# Mutating a nanobody against HypA

The target is the hydrogenase nickel incorporation protein HypA, from the Terrabacteria group.

Target sequence: MHEAGLARDLISKAEDLAIADGARRVTAVTVRIGALANVTGEHLREHFAEEAKGTLAEGAVVEVVQGPDGEGALSDPYSMDLLLVGIEVEEGG

Starting nanobody, numbered sequentially rather than by an antibody scheme: QVQLVESGGGLVQAGGSLRLSCAASGSISRFRWIGWYRQAPGKQRELVAAIEPDGSTDYADSVKGRFTLSRDNAKNTVYLQMNSLKPEDTAVYYCNVLSVSGYWGQGTQVTVSS

Computed backbone of the complex, before any changes:
Amino acid sequence: MHEAGLARDLISKAEDLAIADGARRVTAVTVRIGALANVTGEHLREHFAEEAKGTLAEGAVVEVVQGPDGEGALSDPYSMDLLLVGIEVEEGG
Amino acid sequence: QVQLVESGGGLVQAGGSLRLSCAASGSISRFRWIGWYRQAPGKQRELVAAIEPDGSTDYADSVKGRFTLSRDNAKNTVYLQMNSLKPEDTAVYYCNVLSVSGYWGQGTQVTVSS
Repeated sequence: MHEAGLARDLISKAEDLAIADGARRVTAVTVRIGALANVTGEHLREHFAEEAKGTLAEGAVVEVVQGPDGEGALSDPYSMDLLLVGIEVEEGG
Repeated sequence: QVQLVESGGGLVQAGGSLRLSCAASGSISRFRWIGWYRQAPGKQRELVAAIEPDGSTDYADSVKGRFTLSRDNAKNTVYLQMNSLKPEDTAVYYCNVLSVSGYWGQGTQVTVSS
């Protein structure tokens, strides 16, 4: 439930970037998951795949980068966040 | 793997300006989050400025109004323009793509004398 909303938010951001760029679709997203965000990469990928159907991000690869844990999490300003840190697009043609 | 190389540091008097460069070696997407961090002796590394995939920027309160981030996609380079420098800005400055396996480069030393 929570992960589906997060996936929709990521997709919306990726679509906005692709549309502004004139791209045909989103082929990959890179998401950084903070150590305290309580979301697994596996669950995020599952929800992303489902929520992306019918969008410009349908079929996009989800790359997951884990934020630092332990002491690193305490000094990480994004430790509780999912952060869209990159996208790849297919140019319009 | 993408490597980021910092440059542009130096010794400057308070009130002066410097422009730091963060250049990518290898291919990097123009839609990539990139951040500048700094670490003063005896202190933890802190994020001071970030540019997001959509080009929006964010700054730590301590540098707002004095530091400006920009991106030159043709050169695969992100710049940090630092104006009105203060002695407390003295630190080694690093750029990074916010990765857990994140390699930190050697950084570039900024020293602000009073």

Every structure and outcome here is a computed view of the interface, not a laboratory measurement.

## Candidate 1: I28S+R32G+W33L

These mutations all lie in CDR1, the nanobody's first binding loop. Ile28 has no stable partner, while Arg32 grazes target Thr30, Val85 and Gly86. Trp33 rests against target Tyr78, Leu83 and Val85, and its backbone hydrogen-bonds to that of Val85.

The variant is predicted to bind worse than the starting design, which remains the baseline. It has no reliable placement on HypA, so its contacts are unknown. Shrinking two large side chains may cost packing, but no single mutation can be blamed.

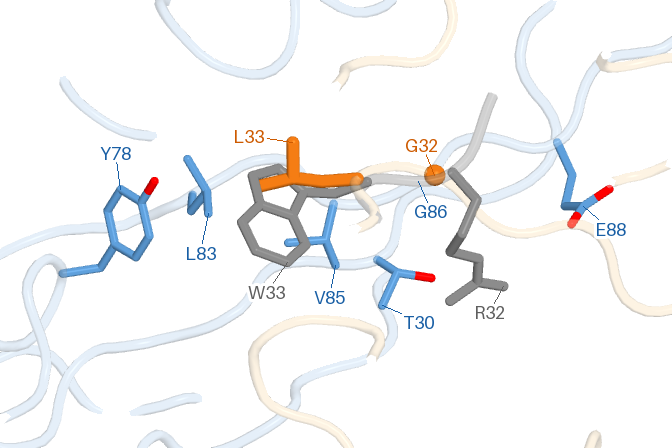
W33L and R32G overlaid on the baseline pose near target Thr30, Tyr78 and Val85, with old side chains gray, new ones orange and target residues blue. Here and below, any dashes link polar atoms that lie close in one sampled model; the text goes by what most predictions agree on, which may be fewer bonds.

## Candidate 2: W33F

Trp33, which touches target Tyr78, Leu83 and Val85, now changes alone. Predicted affinity falls relative to the baseline, and no clear binding arrangement emerges. Phenylalanine is still aromatic, so this hydrophobic patch may need the broader surface of tryptophan's double ring.

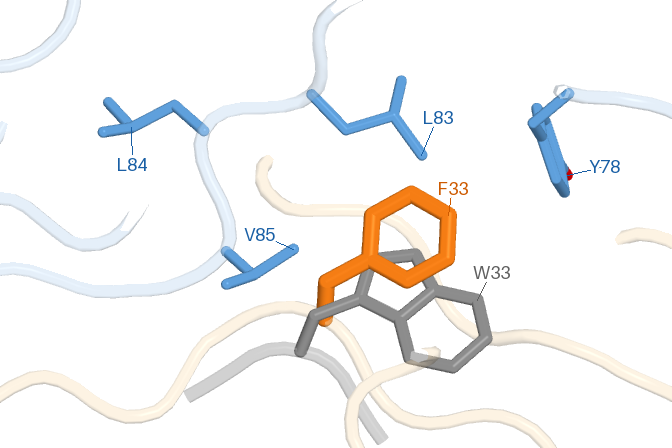
W33F beside target Tyr78, Leu83 and Val85.

## Candidate 3: L98G

Leu98, in CDR3, lies against HypA's Arg32 and Tyr78. Replacing it with glycine greatly hurts modelled binding and leaves the nanobody's position uncertain. Glycine removes the side chain and loosens the backbone, and either effect could explain the loss.

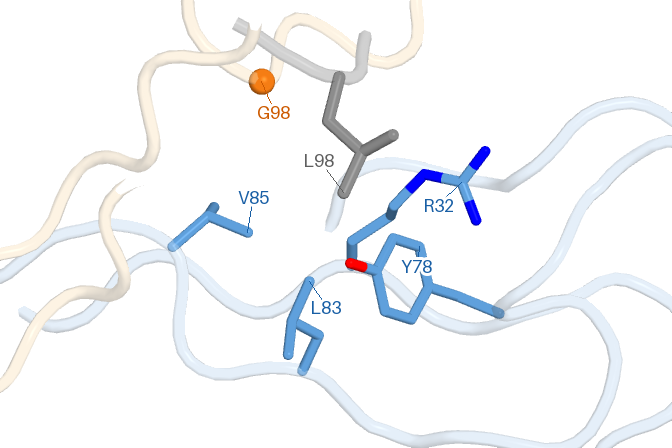
L98G overlaid on the baseline pose near target Arg32 and Tyr78.

## Candidate 4: L98E

The same leucine, next to target Arg32 and Tyr78, becomes glutamate. The computed result is a loss against the baseline, though a smaller one than with glycine. Glutamate could in principle pair with the arginine, but no dependable complex supports that. Hydrophobic bulk probably matters more here than complementary charge.

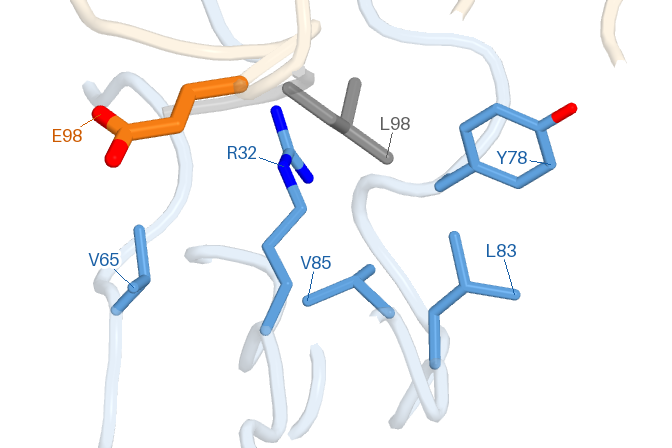
L98E overlaid on the baseline pose near target Arg32, Val65 and Tyr78.

## Candidate 5: R30H+W33F+V100L

In CDR1, Arg30 forms a salt bridge with target Asp21, and Trp33 covers the patch around target Val85. Val100, in CDR3, only brushes target Val65.

The variant is predicted to bind far worse, with no settled pose. W33F alone costs less, which suggests that R30H, V100L or both add to the damage. Histidine, shorter and mostly neutral, would be a poor substitute in a salt bridge.

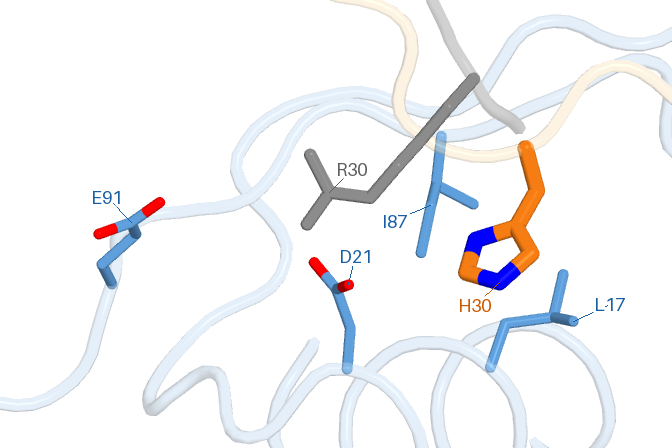
R30H beside target Leu17, Asp21 and Ile87.

## Candidate 6: S99R

Ser99, in CDR3, makes only glancing contact with target Val65. With arginine there, expected affinity falls sharply and the interface cannot be reliably placed. The old contact does not explain so large a loss, though crowding or repulsion from target Arg32 is possible.

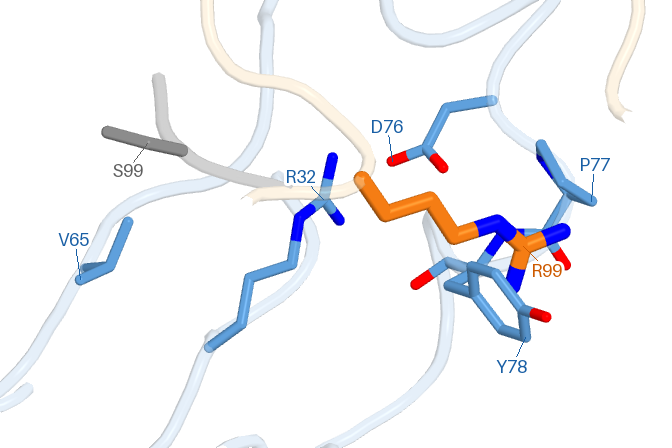
S99R overlaid on the baseline pose near target Arg32, Val65 and Tyr78.

## Candidate 7: R30L

This mutation isolates binder Arg30, the partner of target Asp21. Leucine severely hurts predicted binding, and no trustworthy pose remains. It offers a hydrocarbon surface but cannot form a salt bridge, so arginine's charge or reach probably matters.

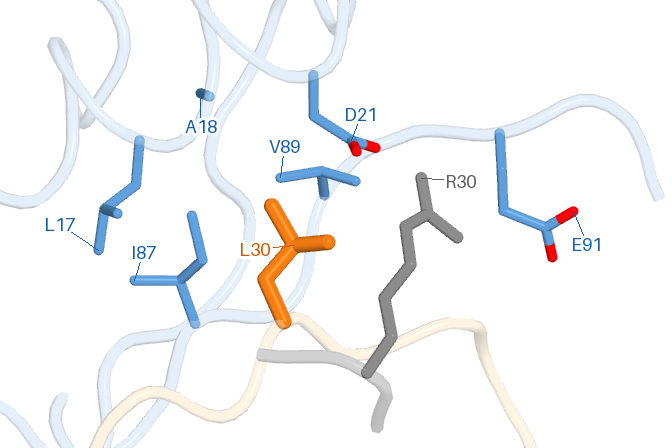
R30L beside target Leu17, Asp21 and Ile87.

## Candidate 8: S29A+R30K+F31R

In CDR1, Ser29 hydrogen-bonds to the backbone of target Ile87, and Arg30 pairs with target Asp21. Phe31 leans on both target residues and shares a backbone hydrogen bond with Ile87.

The modelled result is a large loss, without a well-defined complex. Putting a charge where Phe31 meets a hydrophobic side chain is a plausible cause, but the three effects cannot be separated.

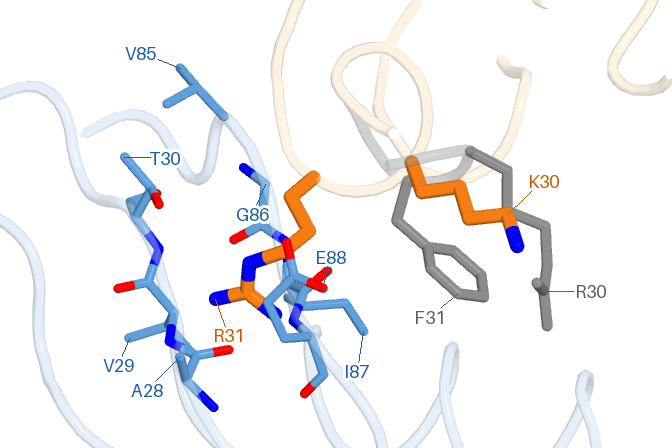
F31R and R30K overlaid on the baseline pose near target Val85, Gly86, Ile87 and Glu88.

## Candidate 9: W33E

Glutamate replaces the tryptophan that meets target Tyr78, Leu83 and Val85. The variant is expected to bind far worse and finds no convincing position. The loss exceeds that of W33F, as one would expect if this patch tolerates a charge even less than a smaller ring.

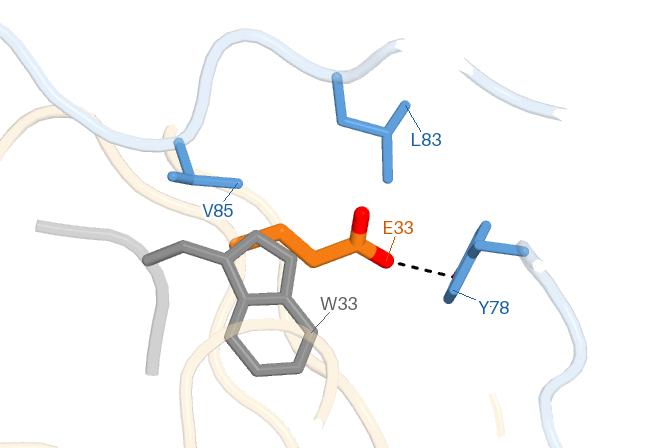
W33E beside target Tyr78, Leu83 and Val85.

## Candidate 10: R30A

Binder Arg30, which reaches target Asp21, is trimmed to alanine. Computed affinity drops steeply, and the binding geometry becomes uncertain. Small and large nonpolar replacements both fare badly, which points again to a need for arginine's charge or length.

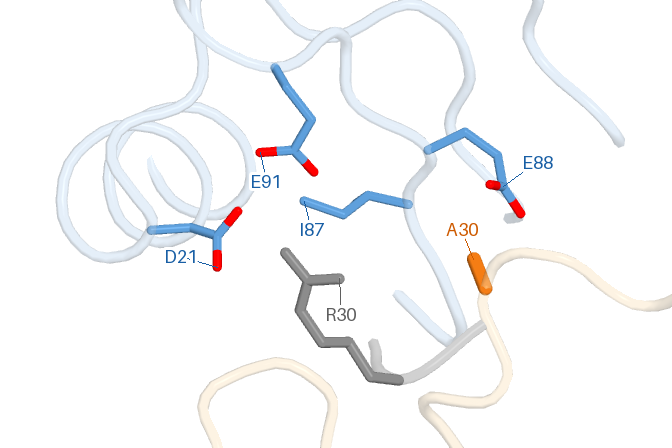
R30A overlaid on the baseline pose near target Asp21 and Ile87.

## Candidate 11: S29T+E52F+V100P

Each binding loop receives a mutation. Ser29 hydrogen-bonds to the backbone of target Ile87, Glu52 in CDR2 has no lasting contact, and Val100 skims target Val65.

Together the mutations help predicted binding, and all three enter the baseline. Phe52 settles against target Tyr78 and Leu83, and Pro100 against target Val65, while Thr29 makes no steady contact. Elsewhere, binder Arg32 gains a hydrogen bond to target Thr30, and binder Asp58 gains one to target Tyr78, which binder Leu98 no longer touches.

The new ring may supply useful hydrophobic packing, and proline may stiffen CDR3, but the gain belongs to the combination.

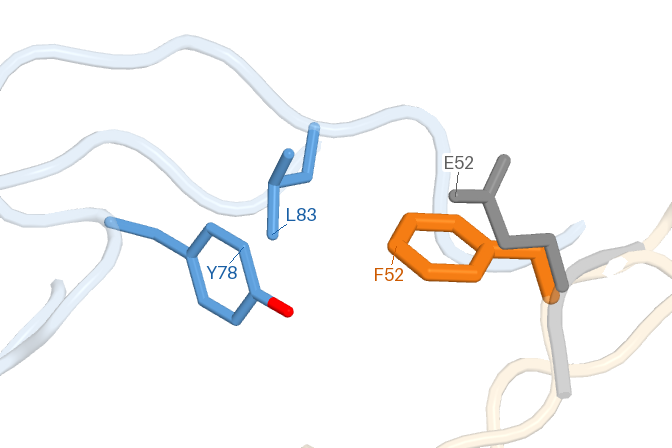
E52F beside target Tyr78 and Leu83.

## Candidate 12: D58N

Asp58, in CDR2, hydrogen-bonds to target Tyr78. Changing it to asparagine brings a large predicted loss against the new baseline, with no reliable pose. The two side chains are similar in shape, so the charged carboxylate may be the better acceptor for tyrosine's hydroxyl.

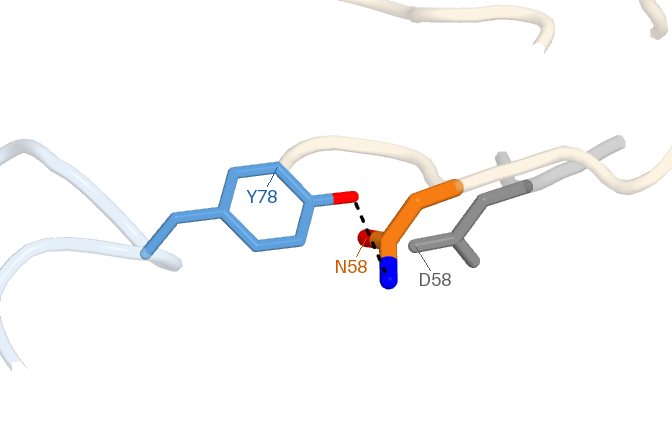
D58N beside target Tyr78.

## Candidate 13: F52I

Binder Phe52 lies against target Tyr78 and Leu83. The isoleucine variant is predicted to bind far worse, and its placement is unresolved. Hydrophobicity alone seems insufficient, perhaps because a flat ring fits where a shorter, branched chain cannot.

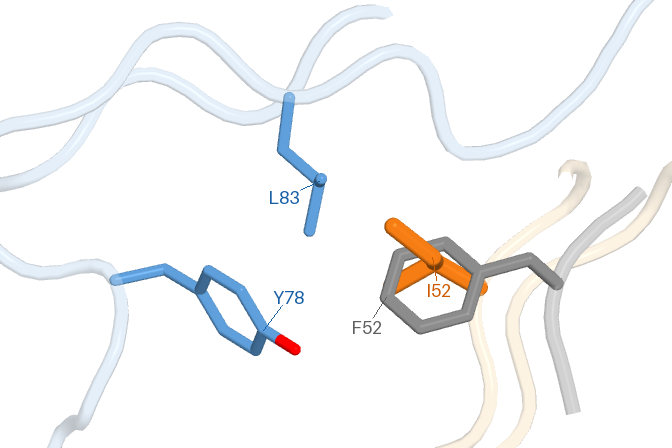
F52I beside target Tyr78 and Leu83.

## Candidate 14: R32L

The nanobody's Arg32, in CDR1, hydrogen-bonds to target Thr30. With leucine, modelled affinity falls far below the baseline, and no contacts can be assigned. The position may need a long side chain with a hydrogen-bonding tip.

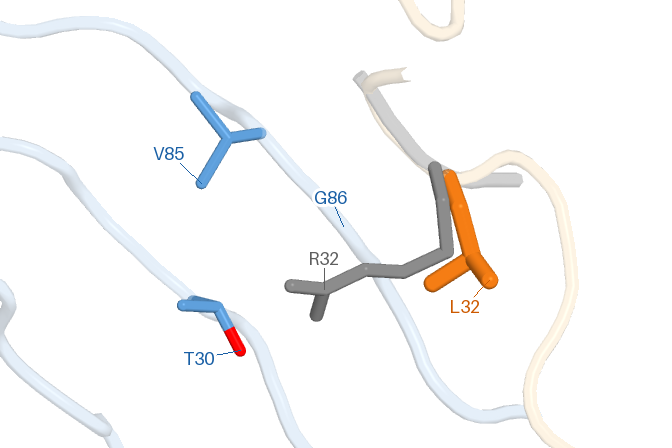
R32L beside target Thr30, Val85 and Gly86.

## Candidate 15: L98W

In the current baseline, binder Leu98 rests only against target Arg32. Tryptophan helps computed binding and is carried forward. Trp98 keeps that contact and also reaches target Tyr78, Leu83 and Val85. Its broad ring probably fills space that leucine leaves open, consistent with the losses for glycine and glutamate.

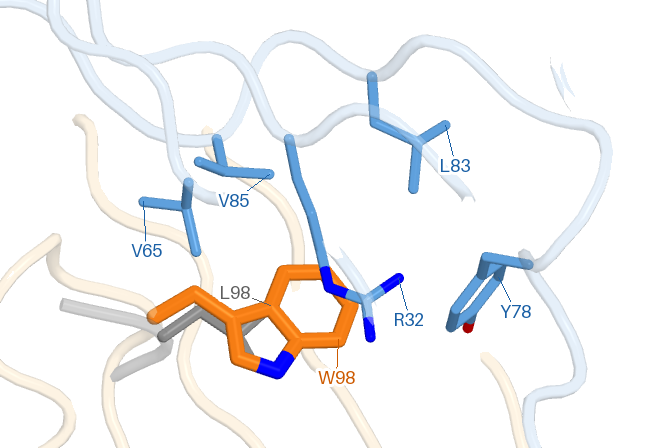
L98W beside target Arg32, Tyr78, Leu83 and Val85.

## Candidate 16: R32Y

Binder Arg32, still hydrogen-bonded to target Thr30, becomes tyrosine. The predicted result is a gain, and the mutation joins the baseline.

Tyr32 lies over target Gly86 and hydrogen-bonds to target Glu88. Binder Pro100 shifts from target Val65 to Glu63, and binder Phe31 loses a contact with target Leu17. Glycine's lack of a side chain likely leaves room for the ring, while the hydroxyl supplies the polar tip that leucine lacks.

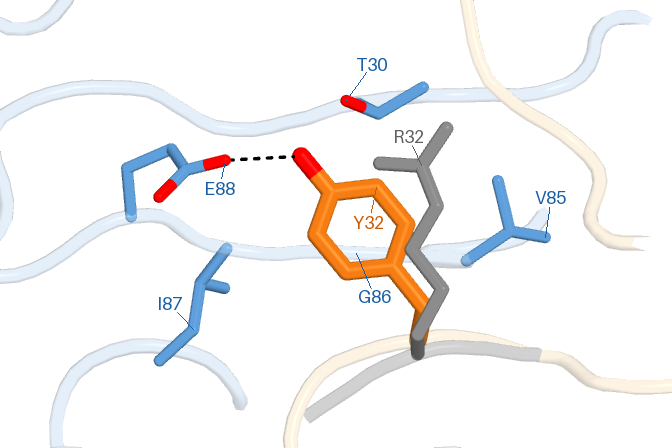
R32Y beside target Thr30, Gly86 and Glu88.

## What HypA wants from a binder

The best design carries S29T+R32Y+E52F+L98W+V100P. It is predicted to bind far better than the starting nanobody, with a well-defined interface.

Final sequence: QVQLVESGGGLVQAGGSLRLSCAASGSITRFYWIGWYRQAPGKQRELVAAIFPDGSTDYADSVKGRFTLSRDNAKNTVYLQMNSLKPEDTAVYYCNVWSPSGYWGQGTQVTVSS

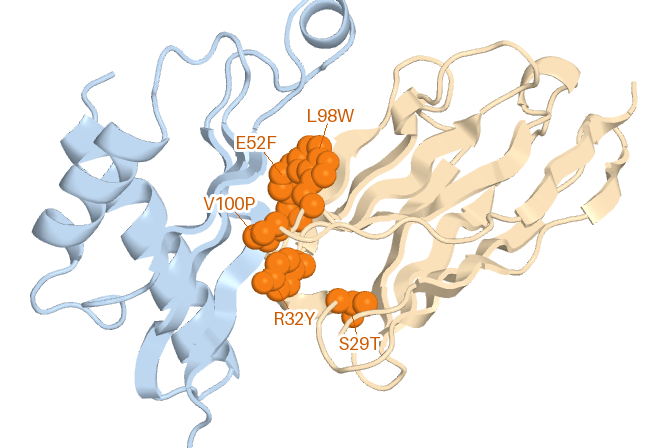
The final complex, with HypA pale blue, the nanobody pale orange and side chains that differ from the start as orange spheres.

The predictions favor a CDR1 that runs along HypA's strand, with the backbones of Phe31 and Trp33 hydrogen-bonded to target Ile87 and Val85, respectively. Tryptophan is preferred at binder position 33, and position 32 suits a ring with a polar tip that reaches target Glu88.

They also favor surrounding target Tyr78 with the binder's aromatic Phe52 and Trp98, framework Leu47 and a hydrogen bond from Asp58. Binder Pro53 adds packing against target Leu17 and Val85.

The changes to avoid are smaller or acidic side chains at binder positions 33 and 98, branched aliphatic ones at 32 and 52, asparagine at 58 and arginine at 99. The predictions also favor keeping Arg30, although its initial salt bridge to target Asp21 is not among the final contacts.